Biochemist: A binder for this site on the KTSC domain-containing protein from Comamonadaceae faces aromatic rings, glycines and a proline, interspersed with glutamines and basic side chains. How does it cover the nonpolar surface while accommodating the polar groups?

The target sequence is MPVTTSAPAARTDEAELIVIAMKPVKSQQVASIGYDAGSKTLAVTFTRGPGTVYQYPGVDAKVHADFLAAESIGTFFGKHIKTRPFKKFAPPKAA

The starting minibinder is SDEEEARALARELEALLERKRREGLPERLYRMGREVVRAARSPAGYSYFIIIIMIRDVAEAVEAA

Here is the predicted structure of the unmutated complex.
Amino acid sequence: MPVTTSAPAARTDEAELIVIAMKPVKSQQVASIGYDAGSKTLAVTFTRGPGTVYQYPGVDAKVHADFLAAESIGTFFGKHIKTRPFKKFAPPKAA
Amino acid sequence: SDEEEARALARELEALLERKRREGLPERLYRMGREVVRAARSPAGYSYFIIIIMIRDVAEAVEAA
């Protein structure tokens, strides 16, 4: 136990929604893509459903660039992104 | 195949939607689920990978309601 009186640091306890600027994309399947270079986290939303945000950590900037440049964003996602570890979050509400 | 999986999941989602509708599922969620089922049956421009994702997301939201 740490000697400090502060609450224990929780390394795995938060379903942490990293704030990532989302850009809409032209795809029938993917609604928006965002990337945070500092955390190397790719965020994806889809055109149907409740607006769940999928965040993929450990994504190099070159993978993000290739994703945006892909002829088929949906196919790229299925081959290169889908198999990665991820966290999913409900769409944020105001406040 | 992803097509077969997407079709099977769509049938299960449709059954879940009709059951939950009888339990008071909000109309917005019901319509959202019906749209995903429709996309799975006529996937013009959709990858089956992404259809499966959308089905699972809607099913979770519907089940939680």
């Amino acid at each position: 136990m740490p000697v400090t009186t502060s609450a224990p640091a929780a390394r795995t306890d938060e379903a942490e929604l990293i704030v990532i600027a989302m850009k809409p994309v032209k795809s029938q399947q993917v609604a928006s893509i965002g990337y945070d270079a500092g955390s190397k986290t790719l965020a994806v939303t889809f055109t149907r459903g409740p607006g769940t945000v999928y965040q993929y950590p450990g994504v190099d900037a070159k993978v993000h660039a290739d994703f945006l440049a892909a002829e088929s964003i949906g196919t790229f996602f299925g081959k290169h992104i889908k198999t990665r570890p991820f966290k999913k979050f409900a769409p944020p509400k105001a406040a | 195949s992803d097509e077969e999986e997407a079709r099977a999941l769509a049938r299960e989602l449709e059954a879940l939607l009709e059951r939950k509708r009888r339990e008071g599922l909000p109309e917005r969620l019901y319509r959202m689920g019906r749209e995903v089922v429709r996309a799975a049956r006529s996937p013009a421009g959709y990858s089956y990978f992404i259809i499966i994702i959308m089905i699972r997301d809607v099913a979770e939201a519907v089940e939680a309601a």

Structural biologist: We can compare variants, each made from the current lead, the best design so far. All structures and binding outcomes here are computed predictions, with no assay behind them.

Biochemist: The first step puts phenylalanine in place of Ser47, in the binder's loop. What happens?

Structural biologist: It ranks better and becomes the current lead. Serine's backbone hydrogen bond to target Gln29 survives, and the new ring lies against Gln29, Gly74 and Thr75. Binder Ile50 loses contact with Gly74, but the added coverage probably outweighs that.

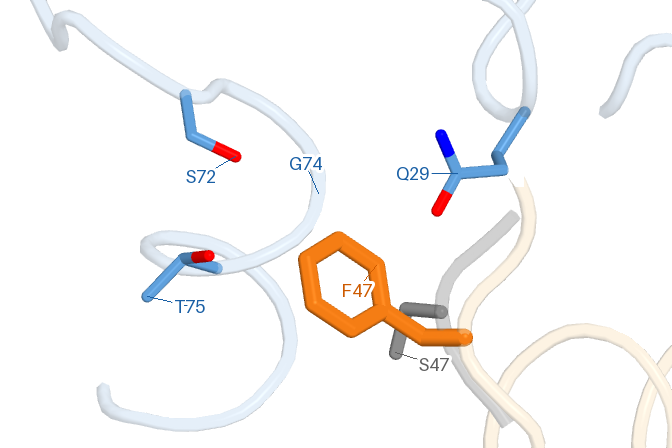
Phenylalanine (orange) in place of Ser47 (gray), with target Gln29, Ser72, Gly74 and Thr75 in blue. These views use one predicted model apiece and draw its polar contacts as dashes; a bond that most other predictions lack is treated as absent in the text.

Biochemist: What about alanine in place of Met32, in the binder's second helix?

Structural biologist: By the model, that is far less likely to bind. Methionine rests against target Gly49 and Pro50, and a methyl group presumably cannot reach them. The variant has no reliable placement from which to read new contacts.

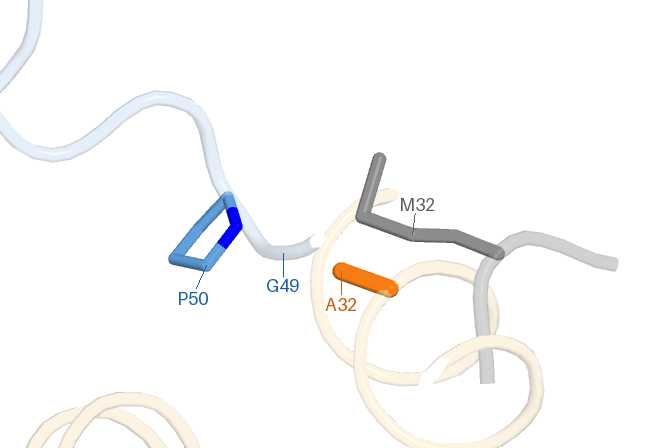
Alanine in place of Met32, with target Gly49 and Pro50.

Biochemist: And isoleucine in place of Met32?

Structural biologist: It also ranks far worse, with no dependable complex. Hydrophobicity alone seems insufficient: meeting the target's Gly49 and Pro50 may take methionine's long, flexible chain.

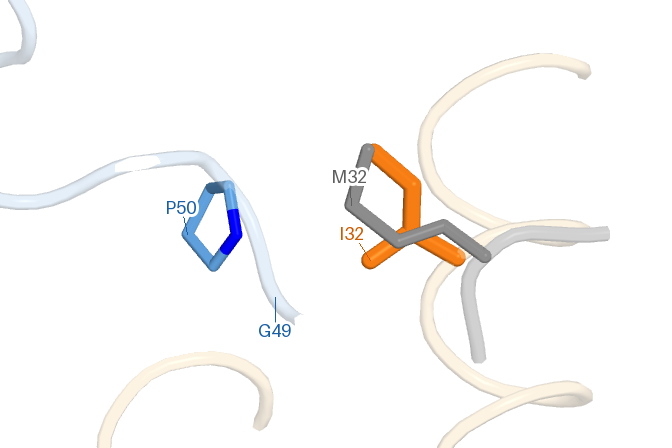
Isoleucine in place of Met32, with target Gly49 and Pro50.

Biochemist: In the binder's third helix, how does isoleucine in place of Phe49 fare?

Structural biologist: It ranks worse. Phenylalanine covers target Gly78 and Lys82, and a flat ring plausibly suits the backbone that glycine leaves exposed. Where the smaller, branched isoleucine would sit is uncertain.

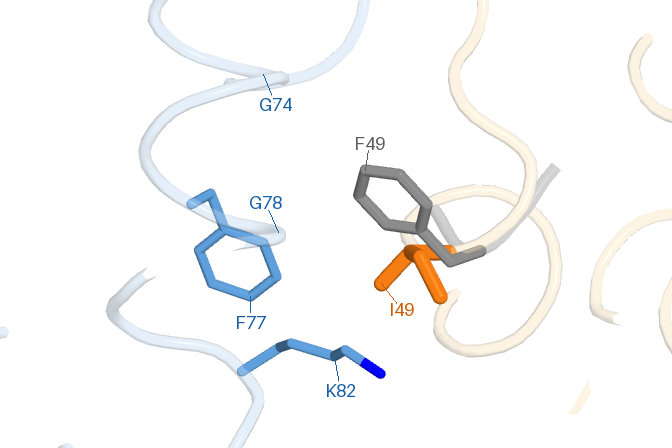
Isoleucine in place of Phe49, with target Gly74, Phe77, Gly78 and Lys82.

Biochemist: On that same helix, what comes of glutamate in place of Asp57?

Structural biologist: Binding becomes far less likely, by the model. Aspartate fits against target Pro50, Thr52 and Tyr54, hydrogen-bonds to that tyrosine and forms a salt bridge with Lys88. Glutamate keeps the charge but yields no trustworthy structure, suggesting that its extra methylene upsets a close fit.

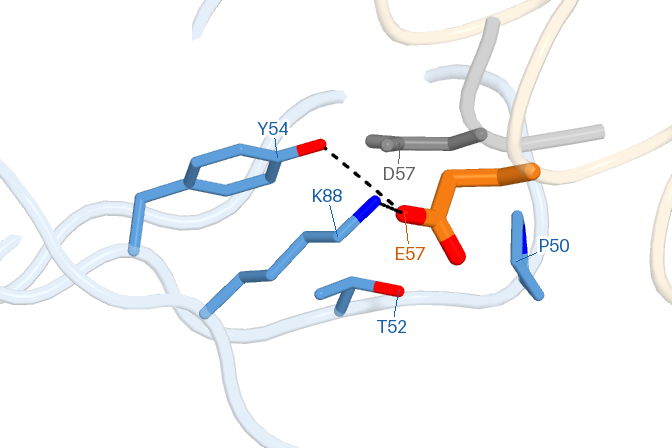
Glutamate in place of Asp57, with target Pro50, Thr52, Tyr54 and Lys88.

Biochemist: Next door, what about isoleucine in place of Val58?

Structural biologist: That mutation ranks worse. Valine only grazes target Gly49 and Pro50, and the variant cannot be placed reliably, so the contacts don't explain the loss.

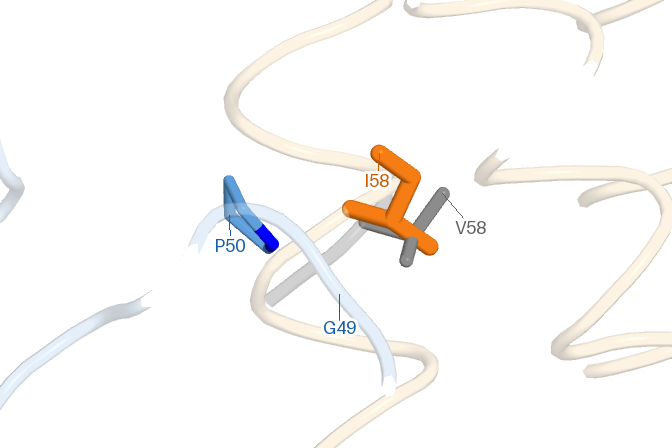
Isoleucine in place of Val58, with target Gly49 and Pro50.

Biochemist: Suppose the binder takes leucine in place of Ala39 and serine in place of Gly45 together?

Structural biologist: The pair ranks better, and both enter the current lead. In the second helix, leucine just brushes target Arg48, as alanine does. In the loop, serine keeps the backbone hydrogen bond to target Gln29 and adds a hydrogen bond to Gln28, while binder Tyr46 regains one to the Gln28 backbone. The visible gains are in the loop, but neither mutation can be credited alone.

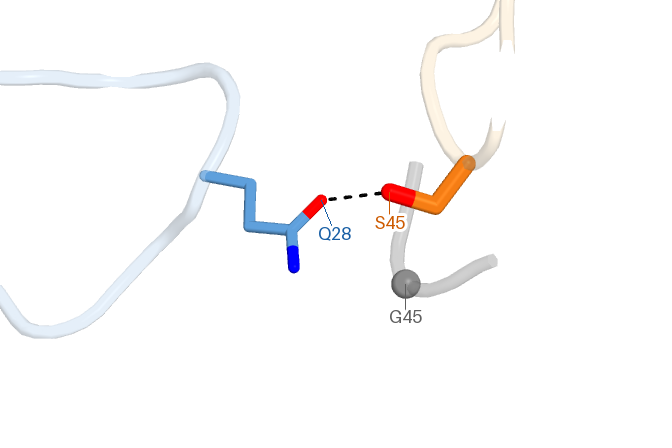
Serine in place of Gly45, with target Gln28.

Biochemist: And serine in place of Ala44, also in the binder's loop?

Structural biologist: The model makes it less likely to bind. Neither residue contacts the target consistently. Binder Tyr46 even gains a hydrogen bond to target Thr47, so the contacts leave this result unexplained.

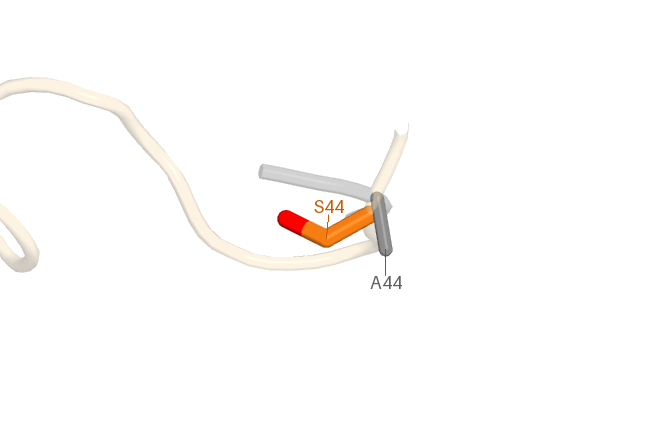
Serine in place of Ala44, with no target residue near enough to draw.

Biochemist: What does glutamate in place of Ile50 do in the binder's third helix?

Structural biologist: It ranks far worse. Isoleucine nestles against target Gln29 and Phe46. No convincing arrangement emerges for glutamate, probably because a carboxylate there would shed water without gaining a compensating charge.

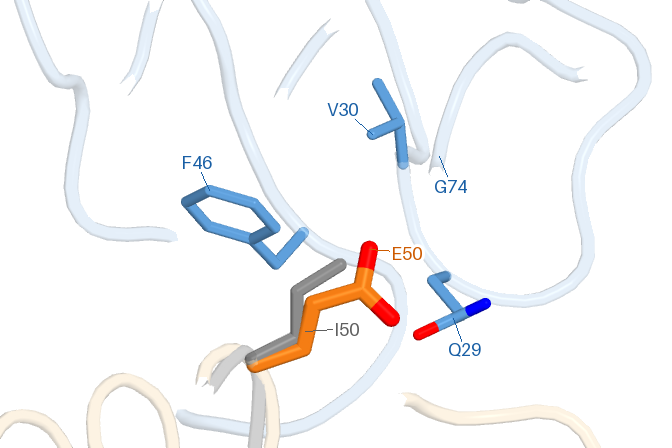
Glutamate in place of Ile50, with target Gln29, Val30, Phe46 and Gly74.

Biochemist: How about aspartate in place of Glu35, in the binder's second helix?

Structural biologist: The ranking is about the same, so Glu35 stays. Both acids form a salt bridge with target Arg48, and aspartate also sits against it. Arginine's flexibility may accommodate either length.

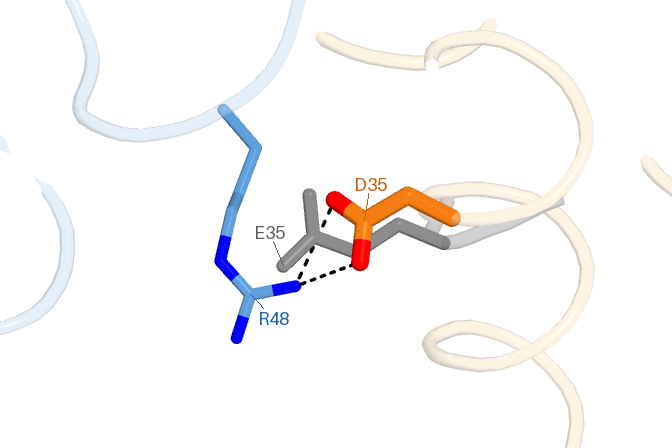
Aspartate in place of Glu35, with target Arg48.

Biochemist: Back in the binder's loop, what about leucine in place of Phe47?

Structural biologist: It is about as likely to bind, by the model, and the current lead keeps phenylalanine. Leucine retains the backbone hydrogen bond to target Gln29 and the packing with Gln29 and Gly74. Contact with Thr75 goes, as does binder Ser45's backbone bond to Gln29. A sizeable hydrophobic group seems sufficient, aromatic or not.

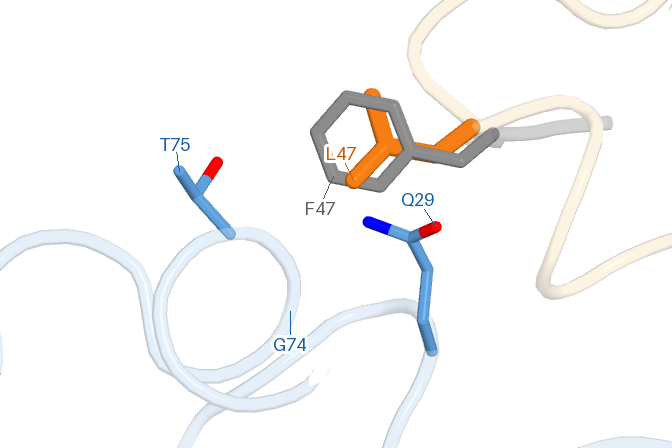
Leucine in place of Phe47, with target Gln29, Gly74 and Thr75.

Biochemist: And phenylalanine in place of Tyr46, beside it?

Structural biologist: This step ranks better and gives the new current lead. Tyrosine's hydrogen bonds to target Arg48 and the Gln28 backbone disappear, while the ring still meets Gln28, Gln29 and Arg48. Perhaps those bonds do not repay the cost of taking the hydroxyl out of water.

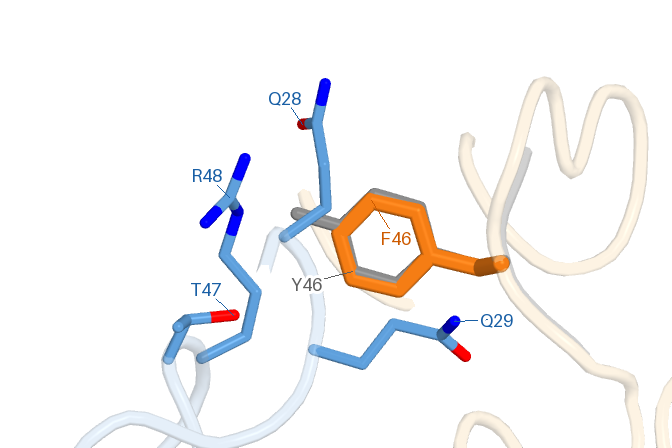
Phenylalanine in place of Tyr46, with target Gln28, Gln29, Thr47 and Arg48.

Biochemist: What if the binder combines glycine in place of Phe47 with glutamate in place of Asp57?

Structural biologist: That ranks far worse, and its placement is unresolved. Glycine removes the ring covering target Gly74 and Thr75, while glutamate lengthens the acid facing Tyr54 and Lys88. Glutamate alone is already very costly in an earlier lead, so glycine's share is unknown.

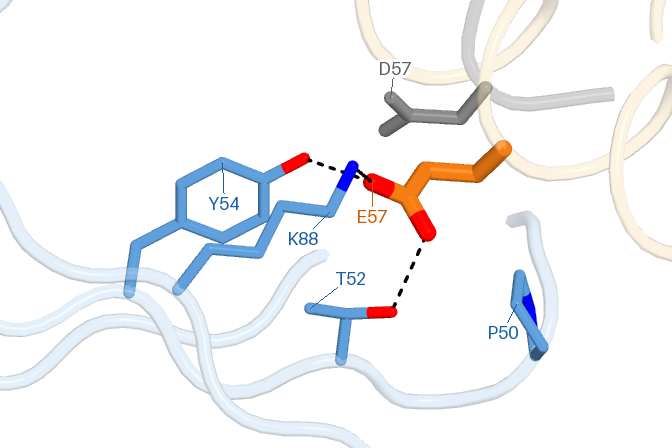
Glutamate in place of Asp57, with target Pro50, Thr52, Tyr54 and Lys88.

Biochemist: How does it fare with isoleucine in place of Phe49 and valine in place of Ile50?

Structural biologist: It is far less likely to bind, by the model. In the current lead, Phe49 touches target Phe77, Gly78 and Lys82, and Ile50 touches target Gln29 and Phe46. Shrinking both plausibly loosens that patch, though there is no firm structure to inspect and valine's effect is not isolated.

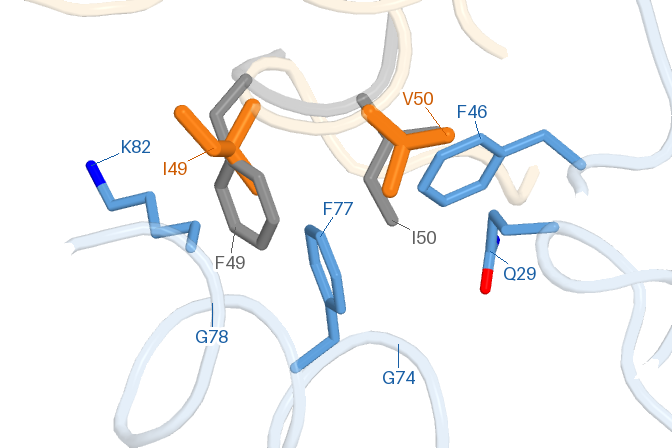
Isoleucine in place of Phe49 and valine in place of Ile50, with target Gln29, Phe46, Gly74, Phe77, Gly78 and Lys82.

Biochemist: And with alanine in place of Ile53 plus glutamate in place of Asp57?

Structural biologist: The combination ranks far worse, without a settled binding geometry. Ile53, in the third helix, meets the target's aromatic Phe46, Tyr54 and Phe77. Alanine would probably leave a gap, but its effect cannot be separated from glutamate's.

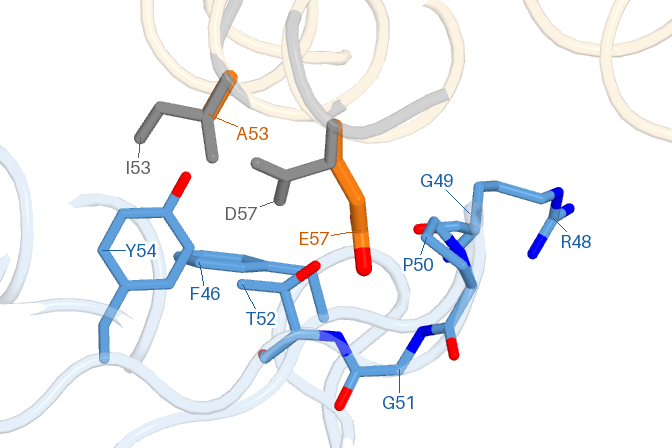
Alanine in place of Ile53 and glutamate in place of Asp57, with target residues including Phe46, Pro50, Thr52 and Tyr54.

Biochemist: What about serine in place of Asp57 in the binder?

Structural biologist: The model finds binding far less likely and offers no reliable complex. Serine can hydrogen-bond, but it lacks the charge to pair with target Lys88 and may not reach Tyr54. Taken with glutamate, this suggests that both charge and length matter.

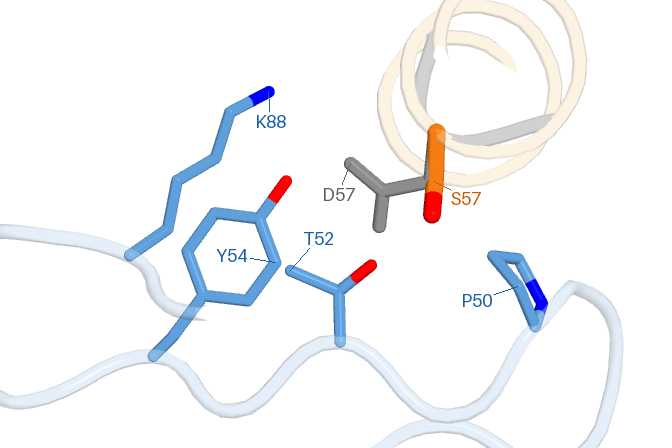
Serine in place of Asp57, with target Pro50, Thr52, Tyr54 and Lys88.

Biochemist: Which design ranks best overall?

Structural biologist: The one carrying Leu39, Ser45, Phe46 and Phe47. It ranks far better than the start, and its interface is predicted with confidence.

Its sequence is SDEEEARALARELEALLERKRREGLPERLYRMGREVVRLARSPASFFYFIIIIMIRDVAEAVEAA

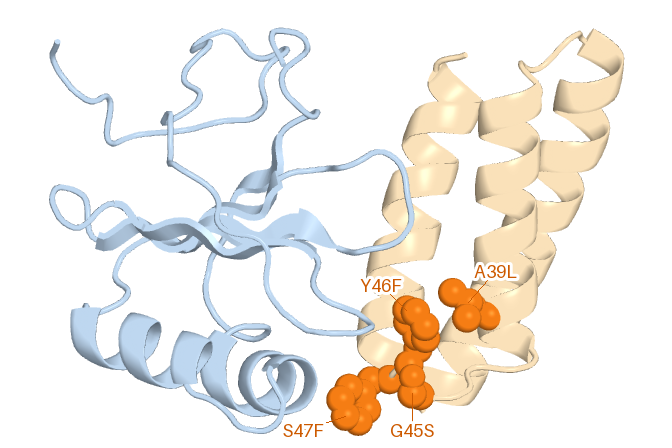
The whole final complex, with the target pale blue, the binder pale orange and side chains that differ from the start as orange spheres.

Biochemist: So what does this target want from a binder?

Structural biologist: The predictions favor a hydrophobic helix face, with binder Phe49, Ile50, Ile53 and Met54 covering the region around target Phe46, Tyr54 and Phe77, and binder Met32 reaching target Gly49 and Pro50. Acids complement the basic residues: binder Asp57 and Glu60 pair with target Lys88, and either acid at binder position 35 pairs with Arg48. In the binder's loop, the predictions prefer phenylalanine to tyrosine at 46, accept phenylalanine or leucine at 47, and favor Ser45 together with the helical Leu39.

They argue against shortening or branching Met32, giving up the ring at 49, putting an acid at 50, and lengthening or neutralizing Asp57. Serine at 44 and isoleucine at 58 also rank worse, so even binder positions with little target contact deserve care.